# Designing an antibody Fv against a DUF427 protein

The target is a DUF427 domain-containing protein from Pseudomonadota.

Target sequence: MTHTAIWHGKVIAASDRTLEVGGYVYFPRESVQMELLTASARTADDLKCPHGVRFYDLADGGAVSKRAAWSYEAPQPAMKPVDHWIGFWEDVEIK

Starting Fv, numbered sequentially along each chain: VH: QVQLVESGPGRVKPSQTLSLTCTVSGDSISDSYYDLNWIRQPAGKELEWIGRITPSGVASYNPSLKSRVTISVDRSKNEFSLTLNSVTAADTAVYFCGRNNPFIPEGYWGQGTLVTVSS VL: AIQMTQSPSTLSASVGDRVTITCRASQDIGLFLAWYQQKPGKAPKLLIYDASNLYSGVPTRFSGSGSGTEFTLTISSLQPDDFASYYCQQYFRGYTFGRGTKVEIK

Backbone model:
Amino acid sequence: MTHTAIWHGKVIAASDRTLEVGGYVYFPRESVQMELLTASARTADDLKCPHGVRFYDLADGGAVSKRAAWSYEAPQPAMKPVDHWIGFWEDVEIK
Amino acid sequence: QVQLVESGPGRVKPSQTLSLTCTVSGDSISDSYYDLNWIRQPAGKELEWIGRITPSGVASYNPSLKSRVTISVDRSKNEFSLTLNSVTAADTAVYFCGRNNPFIPEGYWGQGTLVTVSS
Amino acid sequence: AIQMTQSPSTLSASVGDRVTITCRASQDIGLFLAWYQQKPGKAPKLLIYDASNLYSGVPTRFSGSGSGTEFTLTISSLQPDDFASYYCQQYFRGYTFGRGTKVEIK
């Protein structure tokens, strides 16, 4: 599938190899501007995720969107298709 | 510990707008990563998902209702709301608010509120 | 939209019976299926997520299986507290519920 992720008017990911899983669109890591992503502090709730979720903050200049991206880094079978891919939500627009 | 409570009028006239509010206590919408959902159930019928909204205000809706529904969030009041336009008798149902975490297997639902659409 | 066909619509059973409820999706949903229990006048309660994973605090007599388009909820030995309605729900694309199965006393 073909998608573009737009954050504050900036294209932060674009790929024709996206997957939609569980109502969210996942991008291969190589299609994502990973320099804009910084790993979020892990919470107790994050550690409960059966798929090993890691959240990322998006930051560019003075703009910050906390926990606006994630990746499953120890996925169970349901999330294996998007192992280490990047999902976006919050103020990230998916087209 | 986390509680969700639906509030709004129990009766709405045909062609009018149904408006409901869900108040969340025991956790902050601003600090959460939960999808905030509205679901309804007509008497003796299946549950129907209406839509969801993220804490930042990004909504998605059931395609069958999309033209008539709006969901919004007020993070300062720790509430989220449902507006359904142009109601008919078919919109009579128990309305539940809930939260679902796509990342953690959790499910919290309110107790539900009956909304009757009648003259 | 993904349709969920649940069967049977009503099931009569006795305490101690093994109960099986099935759910069929109109397209492949992988493992993105949940099972809920609902008692009259109450909100549904989550039993099973990701087709087969038991939610915290749910008795082990409940189990789920299946993938793709066909899914099963099993209650190994029905207890008095288990007389309720049961719903499957897909969450692959949007959310769609089955029409429910009412489990009644025989």

All structures and outcomes here come from computed predictions, and no affinity is measured.

## The CDR-H1 loop and the light chain

Round 1: what does heavy S32R do in CDR-H1?

Result: the modelled interaction gets stronger. Serine has no steady partner, whereas the long, positive arginine forms a salt bridge with target D45, a likely source of the gain. Heavy I104 also settles against target K48, while heavy Y33 leaves target D45 and heavy T54 and P55 leave target W89. This design becomes the parent.

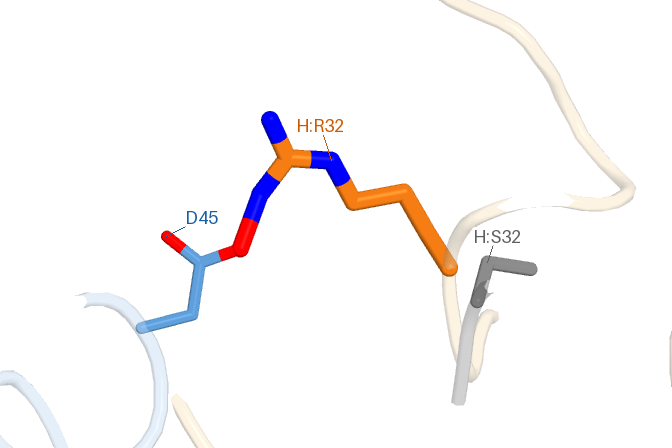
Heavy S32R near target D45, with the old side chain gray, the new one orange and target residues blue. Only one of the repeated predictions is pictured each time, with dashes for its possible hydrogen bonds; the description keeps to bonds found in a majority of the models.

Round 2: how does light F92R fare in CDR-L3?

Result: it ranks lower than the parent. Phenylalanine rests on target V21, and its backbone hydrogen-bonds to that of target G22. Arginine trades both for a hydrogen bond to the backbone of target E20, apparently a poor exchange.

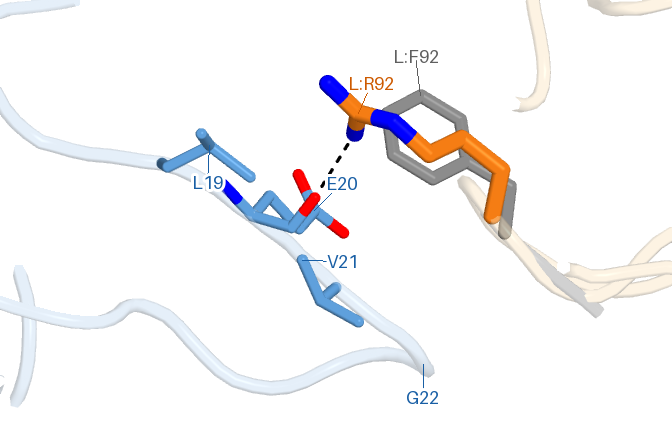
Light F92R with target L19, E20, V21 and G22.

Round 3: what follows from light L31V in CDR-L1?

Result: predicted binding is greatly reduced. Leucine lies against target P77 and A78, but with valine the complex cannot be placed reliably. The shorter side chain may fall short of this nonpolar patch.

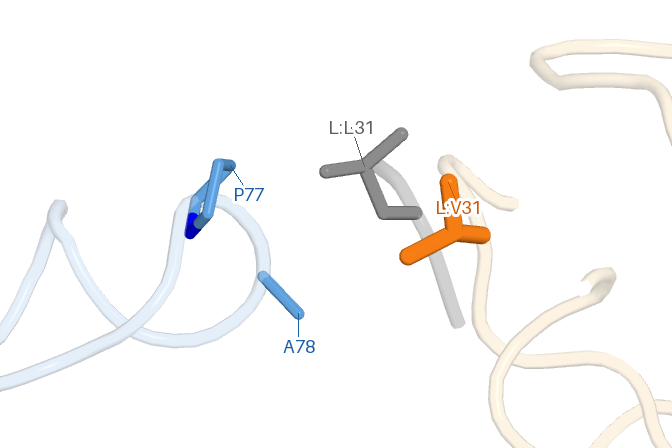
Light L31V beside target P77 and A78.

Round 4: what about heavy R32Y, back in CDR-H1?

Result: the variant underperforms in silico. Tyrosine leans on target R67, but a neutral ring cannot replace the salt bridge to target D45. With serine also ranking below arginine, positive charge seems useful here, and heavy R32 stays.

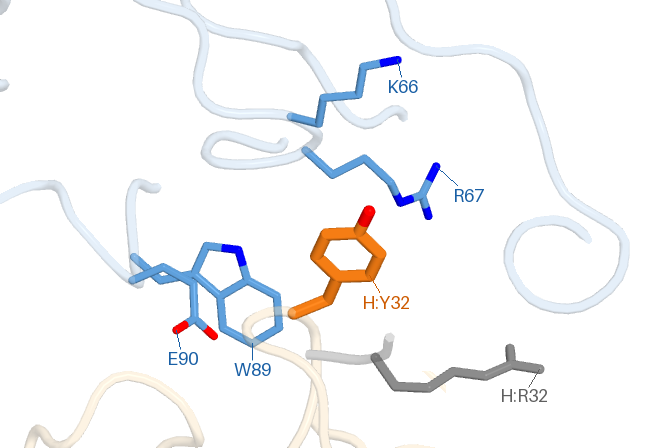
Heavy R32Y with target K66, R67, W89 and E90, the old binder laid onto the new pose.

## The third CDR loops and their surroundings

Round 5: how does CDR-H3 respond to heavy P102V?

Result: the change is predicted to be advantageous. Both residues press against target Y24, and neighboring heavy F103 now also reaches target C49. Removing proline's backbone constraint may let the loop settle better while keeping a nonpolar contact. The valine joins the parent.

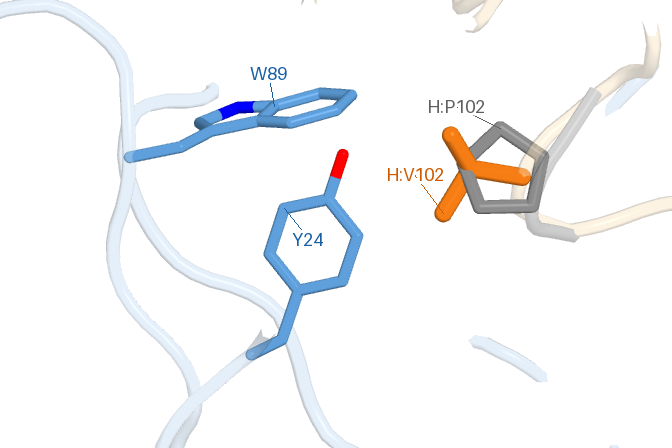
Heavy P102V with target Y24 and W89.

Round 6: what happens with light F92M in CDR-L3?

Result: predicted binding is essentially unchanged. Methionine gives up the contact with target V21 but keeps the backbone hydrogen bond to target G22. Since arginine loses both and ranks lower, that bond may matter more than the ring. The parent keeps phenylalanine.

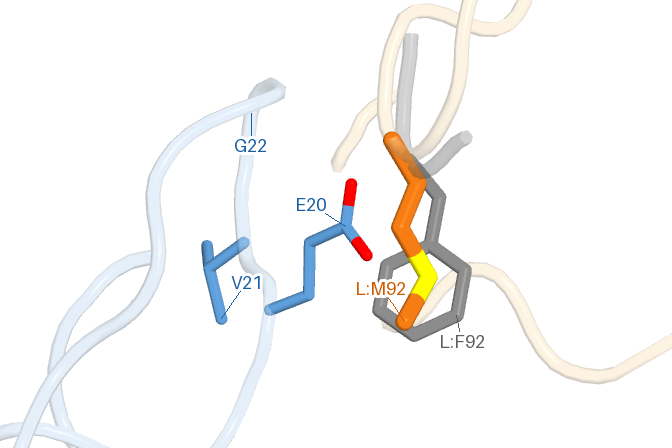
Light F92M with target E20, V21 and G22.

Round 7: where does heavy F103M, in CDR-H3, rank?

Result: below the parent. Phenylalanine nestles among target C49, V53, F55, W70, Y72 and W89. Methionine keeps these contacts except C49, and heavy Y33 loses a hydrogen bond to target R67. A flat, rigid ring probably fills this aromatic pocket better than a flexible chain, and new contacts from heavy R32 and light R93 do not compensate.

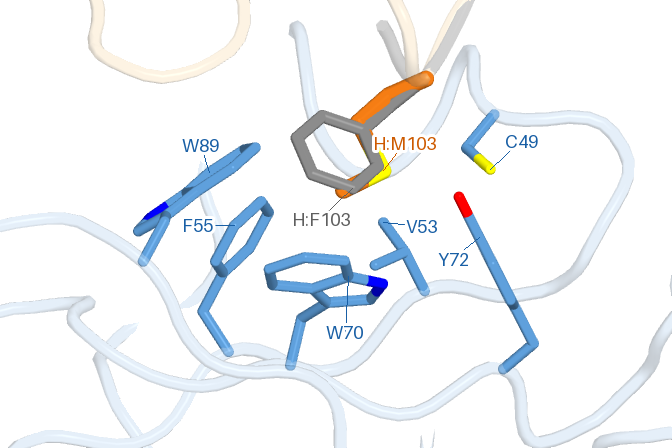
Heavy F103M among target C49, V53, F55, W70, Y72 and W89.

Round 8: what is the effect of light R93H in CDR-L3?

Result: it is predicted to be tolerated, with no clear gain. In this parent, arginine only grazes target E20, so there is probably little to lose. Histidine hydrogen-bonds to that residue's backbone, while heavy F103 slips off target C49. The change is not kept.

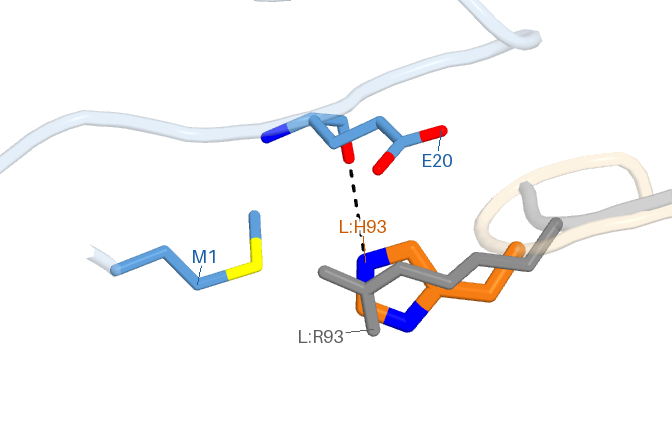
Light R93H near target M1 and E20.

Round 9: how does light D50N play out in CDR-L2?

Result: the modelled interaction gets much weaker. Both side chains sit against target A78, so the contacts do not explain the drop. Aspartate hydrogen-bonds to target H51 in the starting model, and its negative charge may suit that neighborhood better than a neutral amide.

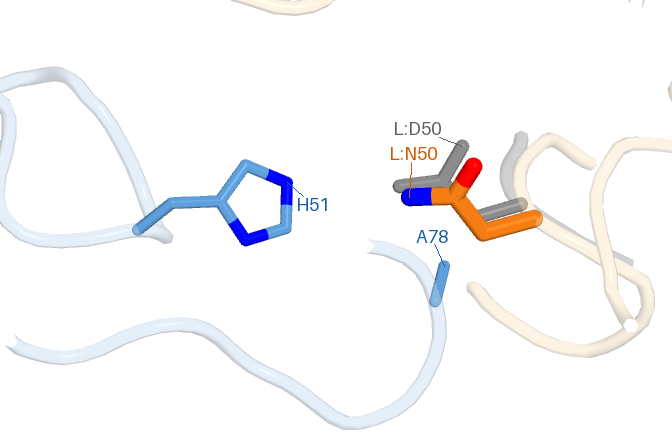
Light D50N with target H51 and A78.

Round 10: what comes of heavy P105M in CDR-H3?

Result: it underperforms the parent in silico. Proline sits against target P50, which methionine only brushes, and the contact with target C49 passes from heavy F103 to heavy I104. The compact ring may both fit this spot and hold the loop in shape.

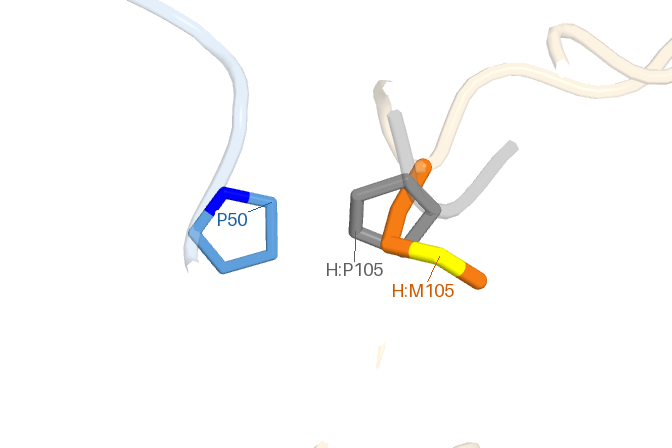
Heavy P105M beside target P50.

## CDR-H2 and CDR-L1

Round 11: what does heavy T54S do in CDR-H2?

Result: predicted binding is reduced. Threonine and serine both make only marginal contact with target Y24. Nearby, heavy Y33 leaves target W89 and hydrogen-bonds to target D46, so the missing methyl group may act indirectly, by loosening the local packing.

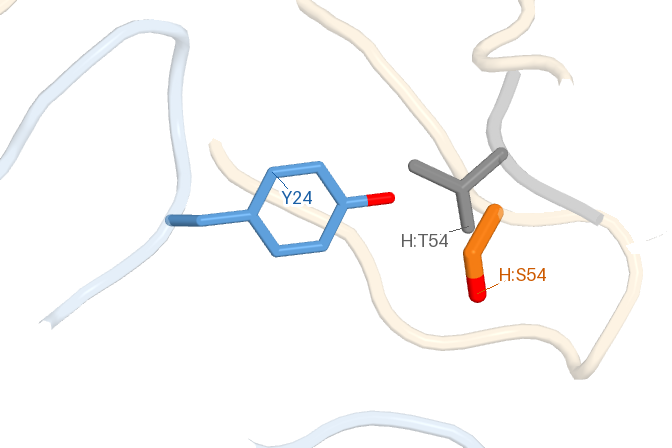
Heavy T54S near target Y24.

Round 12: how about heavy S56L, also in CDR-H2?

Result: the change is predicted to be highly damaging. Serine skims target W89 and E90, while leucine packs against both. More contact need not help: a bulky, greasy group may crowd this edge and shield the glutamate from water without offering it a polar partner.

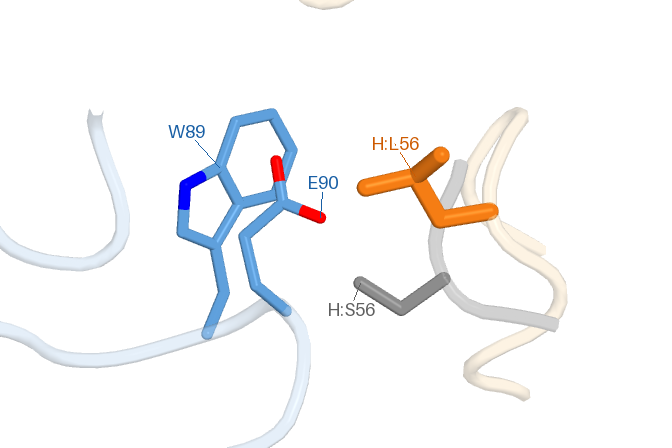
Heavy S56L with target W89 and E90.

Round 13: how does light L31V fare in CDR-L1 now that the parent carries heavy V102?

Result: it ranks far lower, as in round 3. Leucine still covers target P77 and A78, and valine again yields no trustworthy pose. The repeat suggests a local need for reach or shape that the CDR-H3 change does not relieve.

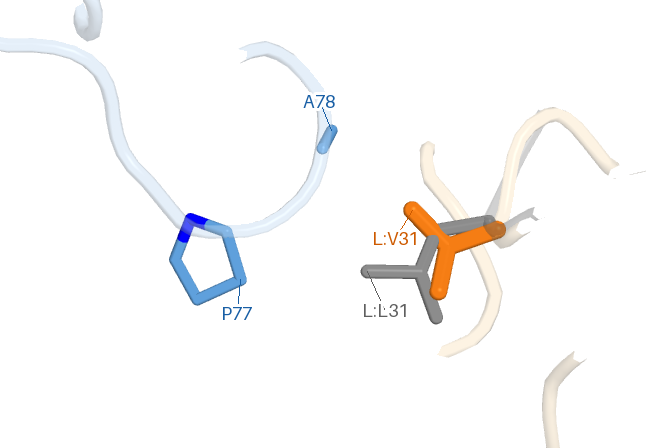
Light L31V next to target P77 and A78.

Round 14: what happens next door with light F32D?

Result: predicted binding is sharply reduced. Phenylalanine spans target V21, A78 and M79, all nonpolar, where a small, charged aspartate would probably be costly to bury. The variant's pose is too uncertain to read contacts from.

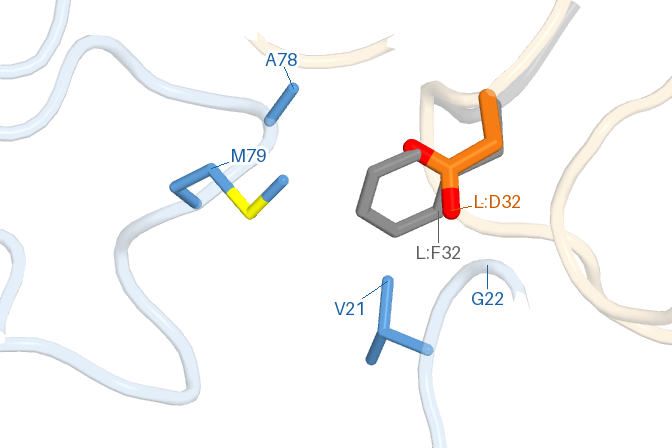
Light F32D with target V21, G22, A78 and M79, the variant laid onto the earlier design's pose.

Round 15: how does CDR-H2 take heavy T54R?

Result: this variant outperforms the parent in silico. Where threonine hardly reaches target Y24, arginine lies against target W89, and heavy R32 gains contact with target E90 and a hydrogen bond to the backbone of target R67. Arginine pairs well with aromatic rings, and given serine's result, reach seems to help here. This is the new parent.

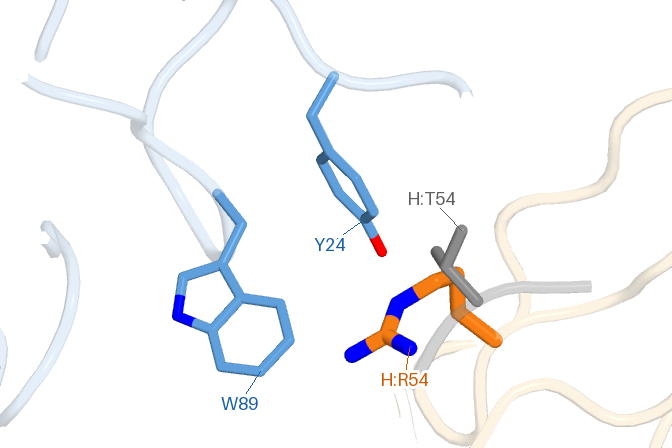
Heavy T54R with target Y24 and W89.

## Heavy and light loops together

Round 16: what do heavy P105N in CDR-H3 and light L31F in CDR-L1 do together?

Result: the modelled interaction gets weaker. Asparagine loses proline's contact with target P50, while phenylalanine keeps leucine's contacts with target P77 and A78. Heavy R32 gives up its backbone partner, target K66, and its salt bridge, by now with target E90, and ends up near the like-charged target R67. Round 10 makes losing proline a plausible cause, but the two changes cannot be separated.

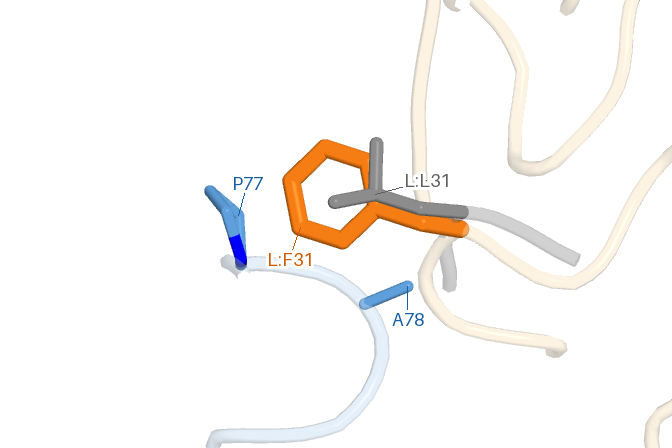
Light L31F beside target P77 and A78.

Round 17: what about heavy I104K in CDR-H3 with light R93N in CDR-L3?

Result: the pair ranks far below the parent. Isoleucine rests on target D45 and K48, whereas lysine finds no lasting partner, perhaps repelled by K48. Light 93 stays on the fringe of target E20. Heavy F103 also loses target F55, and heavy R32 loses contacts with target K66 and E90. Lysine is the likelier culprit, though neither change is tested alone.

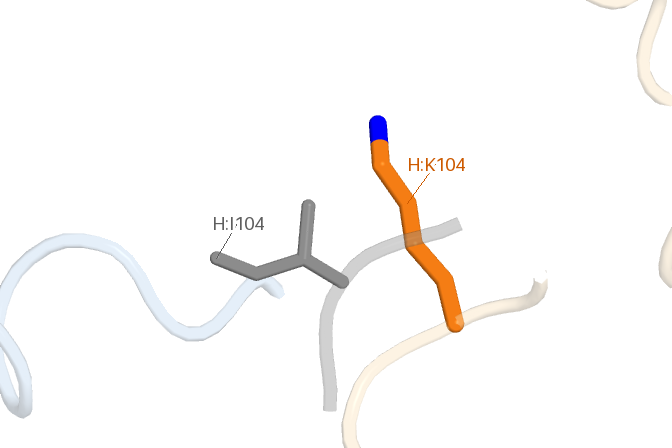
Heavy I104K, with the old binder laid onto the new pose and no target residue close enough to draw.

Round 18: what follows from heavy D35E in CDR-H1 with light F32I in CDR-L1?

Result: predicted binding is improved. Glutamate, longer by a carbon, hydrogen-bonds to target Y24, which aspartate scarcely touches in the parent. Isoleucine loses target M79 but keeps nonpolar contact with target V21 and A78. The pair succeeds even with heavy D31 now near the like-charged target D45. Neither change can take sole credit, and both are kept.

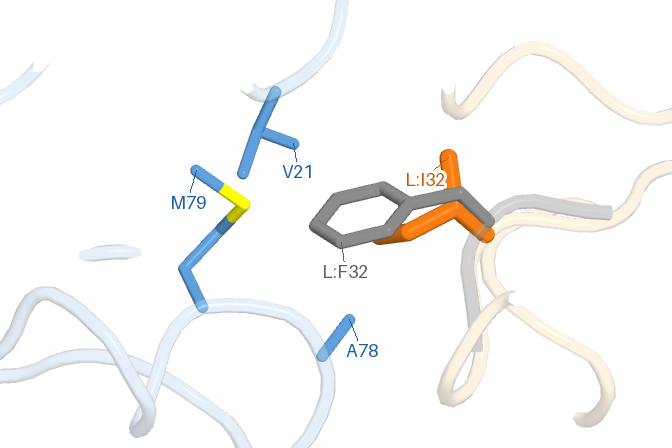
Light F32I with target V21, A78 and M79.

## What the target wants from a binder

The round 18 design is the best overall, carrying heavy S32R, D35E, T54R and P102V plus light F32I. It ranks far above the start, with a confidently predicted interface.

Final sequence: VH: QVQLVESGPGRVKPSQTLSLTCTVSGDSISDRYYELNWIRQPAGKELEWIGRIRPSGVASYNPSLKSRVTISVDRSKNEFSLTLNSVTAADTAVYFCGRNNVFIPEGYWGQGTLVTVSS VL: AIQMTQSPSTLSASVGDRVTITCRASQDIGLILAWYQQKPGKAPKLLIYDASNLYSGVPTRFSGSGSGTEFTLTISSLQPDDFASYYCQQYFRGYTFGRGTKVEIK

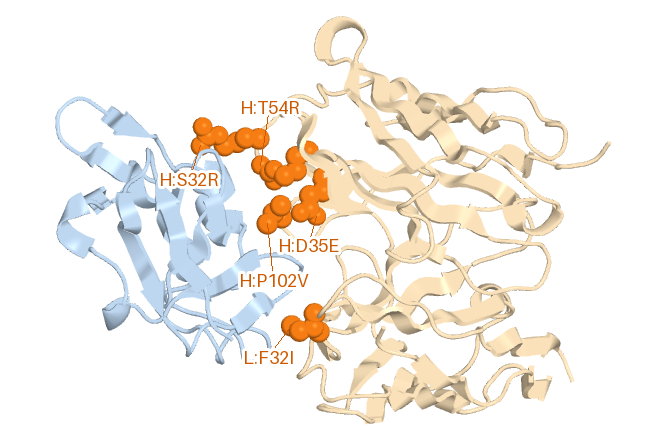
The final complex, with the target pale blue, the binder pale orange and side chains that differ from the start as orange spheres.

The predictions favor an aromatic anchor at heavy 103, filling the pocket around target F55, W70 and Y72. Compact nonpolar residues support it: heavy V102 on target Y24, heavy I104 on target D45 and K48, and heavy P105 on target P50.

Around that core, the models favor long, charged side chains. Heavy R32 ends up salt-bridged to target E90, while heavy R54 and E35 both hydrogen-bond to target Y24 in the final model.

On the light chain, they favor leucine at 31 and a sizeable nonpolar residue at 32, covering target V21, P77 and A78, with aspartate at 50 beside target H51. Light 92 accepts phenylalanine or methionine, both keeping the backbone bond to target G22, and light 93 accepts arginine or histidine.

The predictions argue most strongly against shortening light L31, putting aspartate at light 32, neutralizing light D50 or placing a bulky hydrophobe at heavy 56. They also discourage replacing heavy R32, F103 or P105, shrinking heavy 54, placing arginine at light 92 and, less certainly, placing lysine at heavy 104.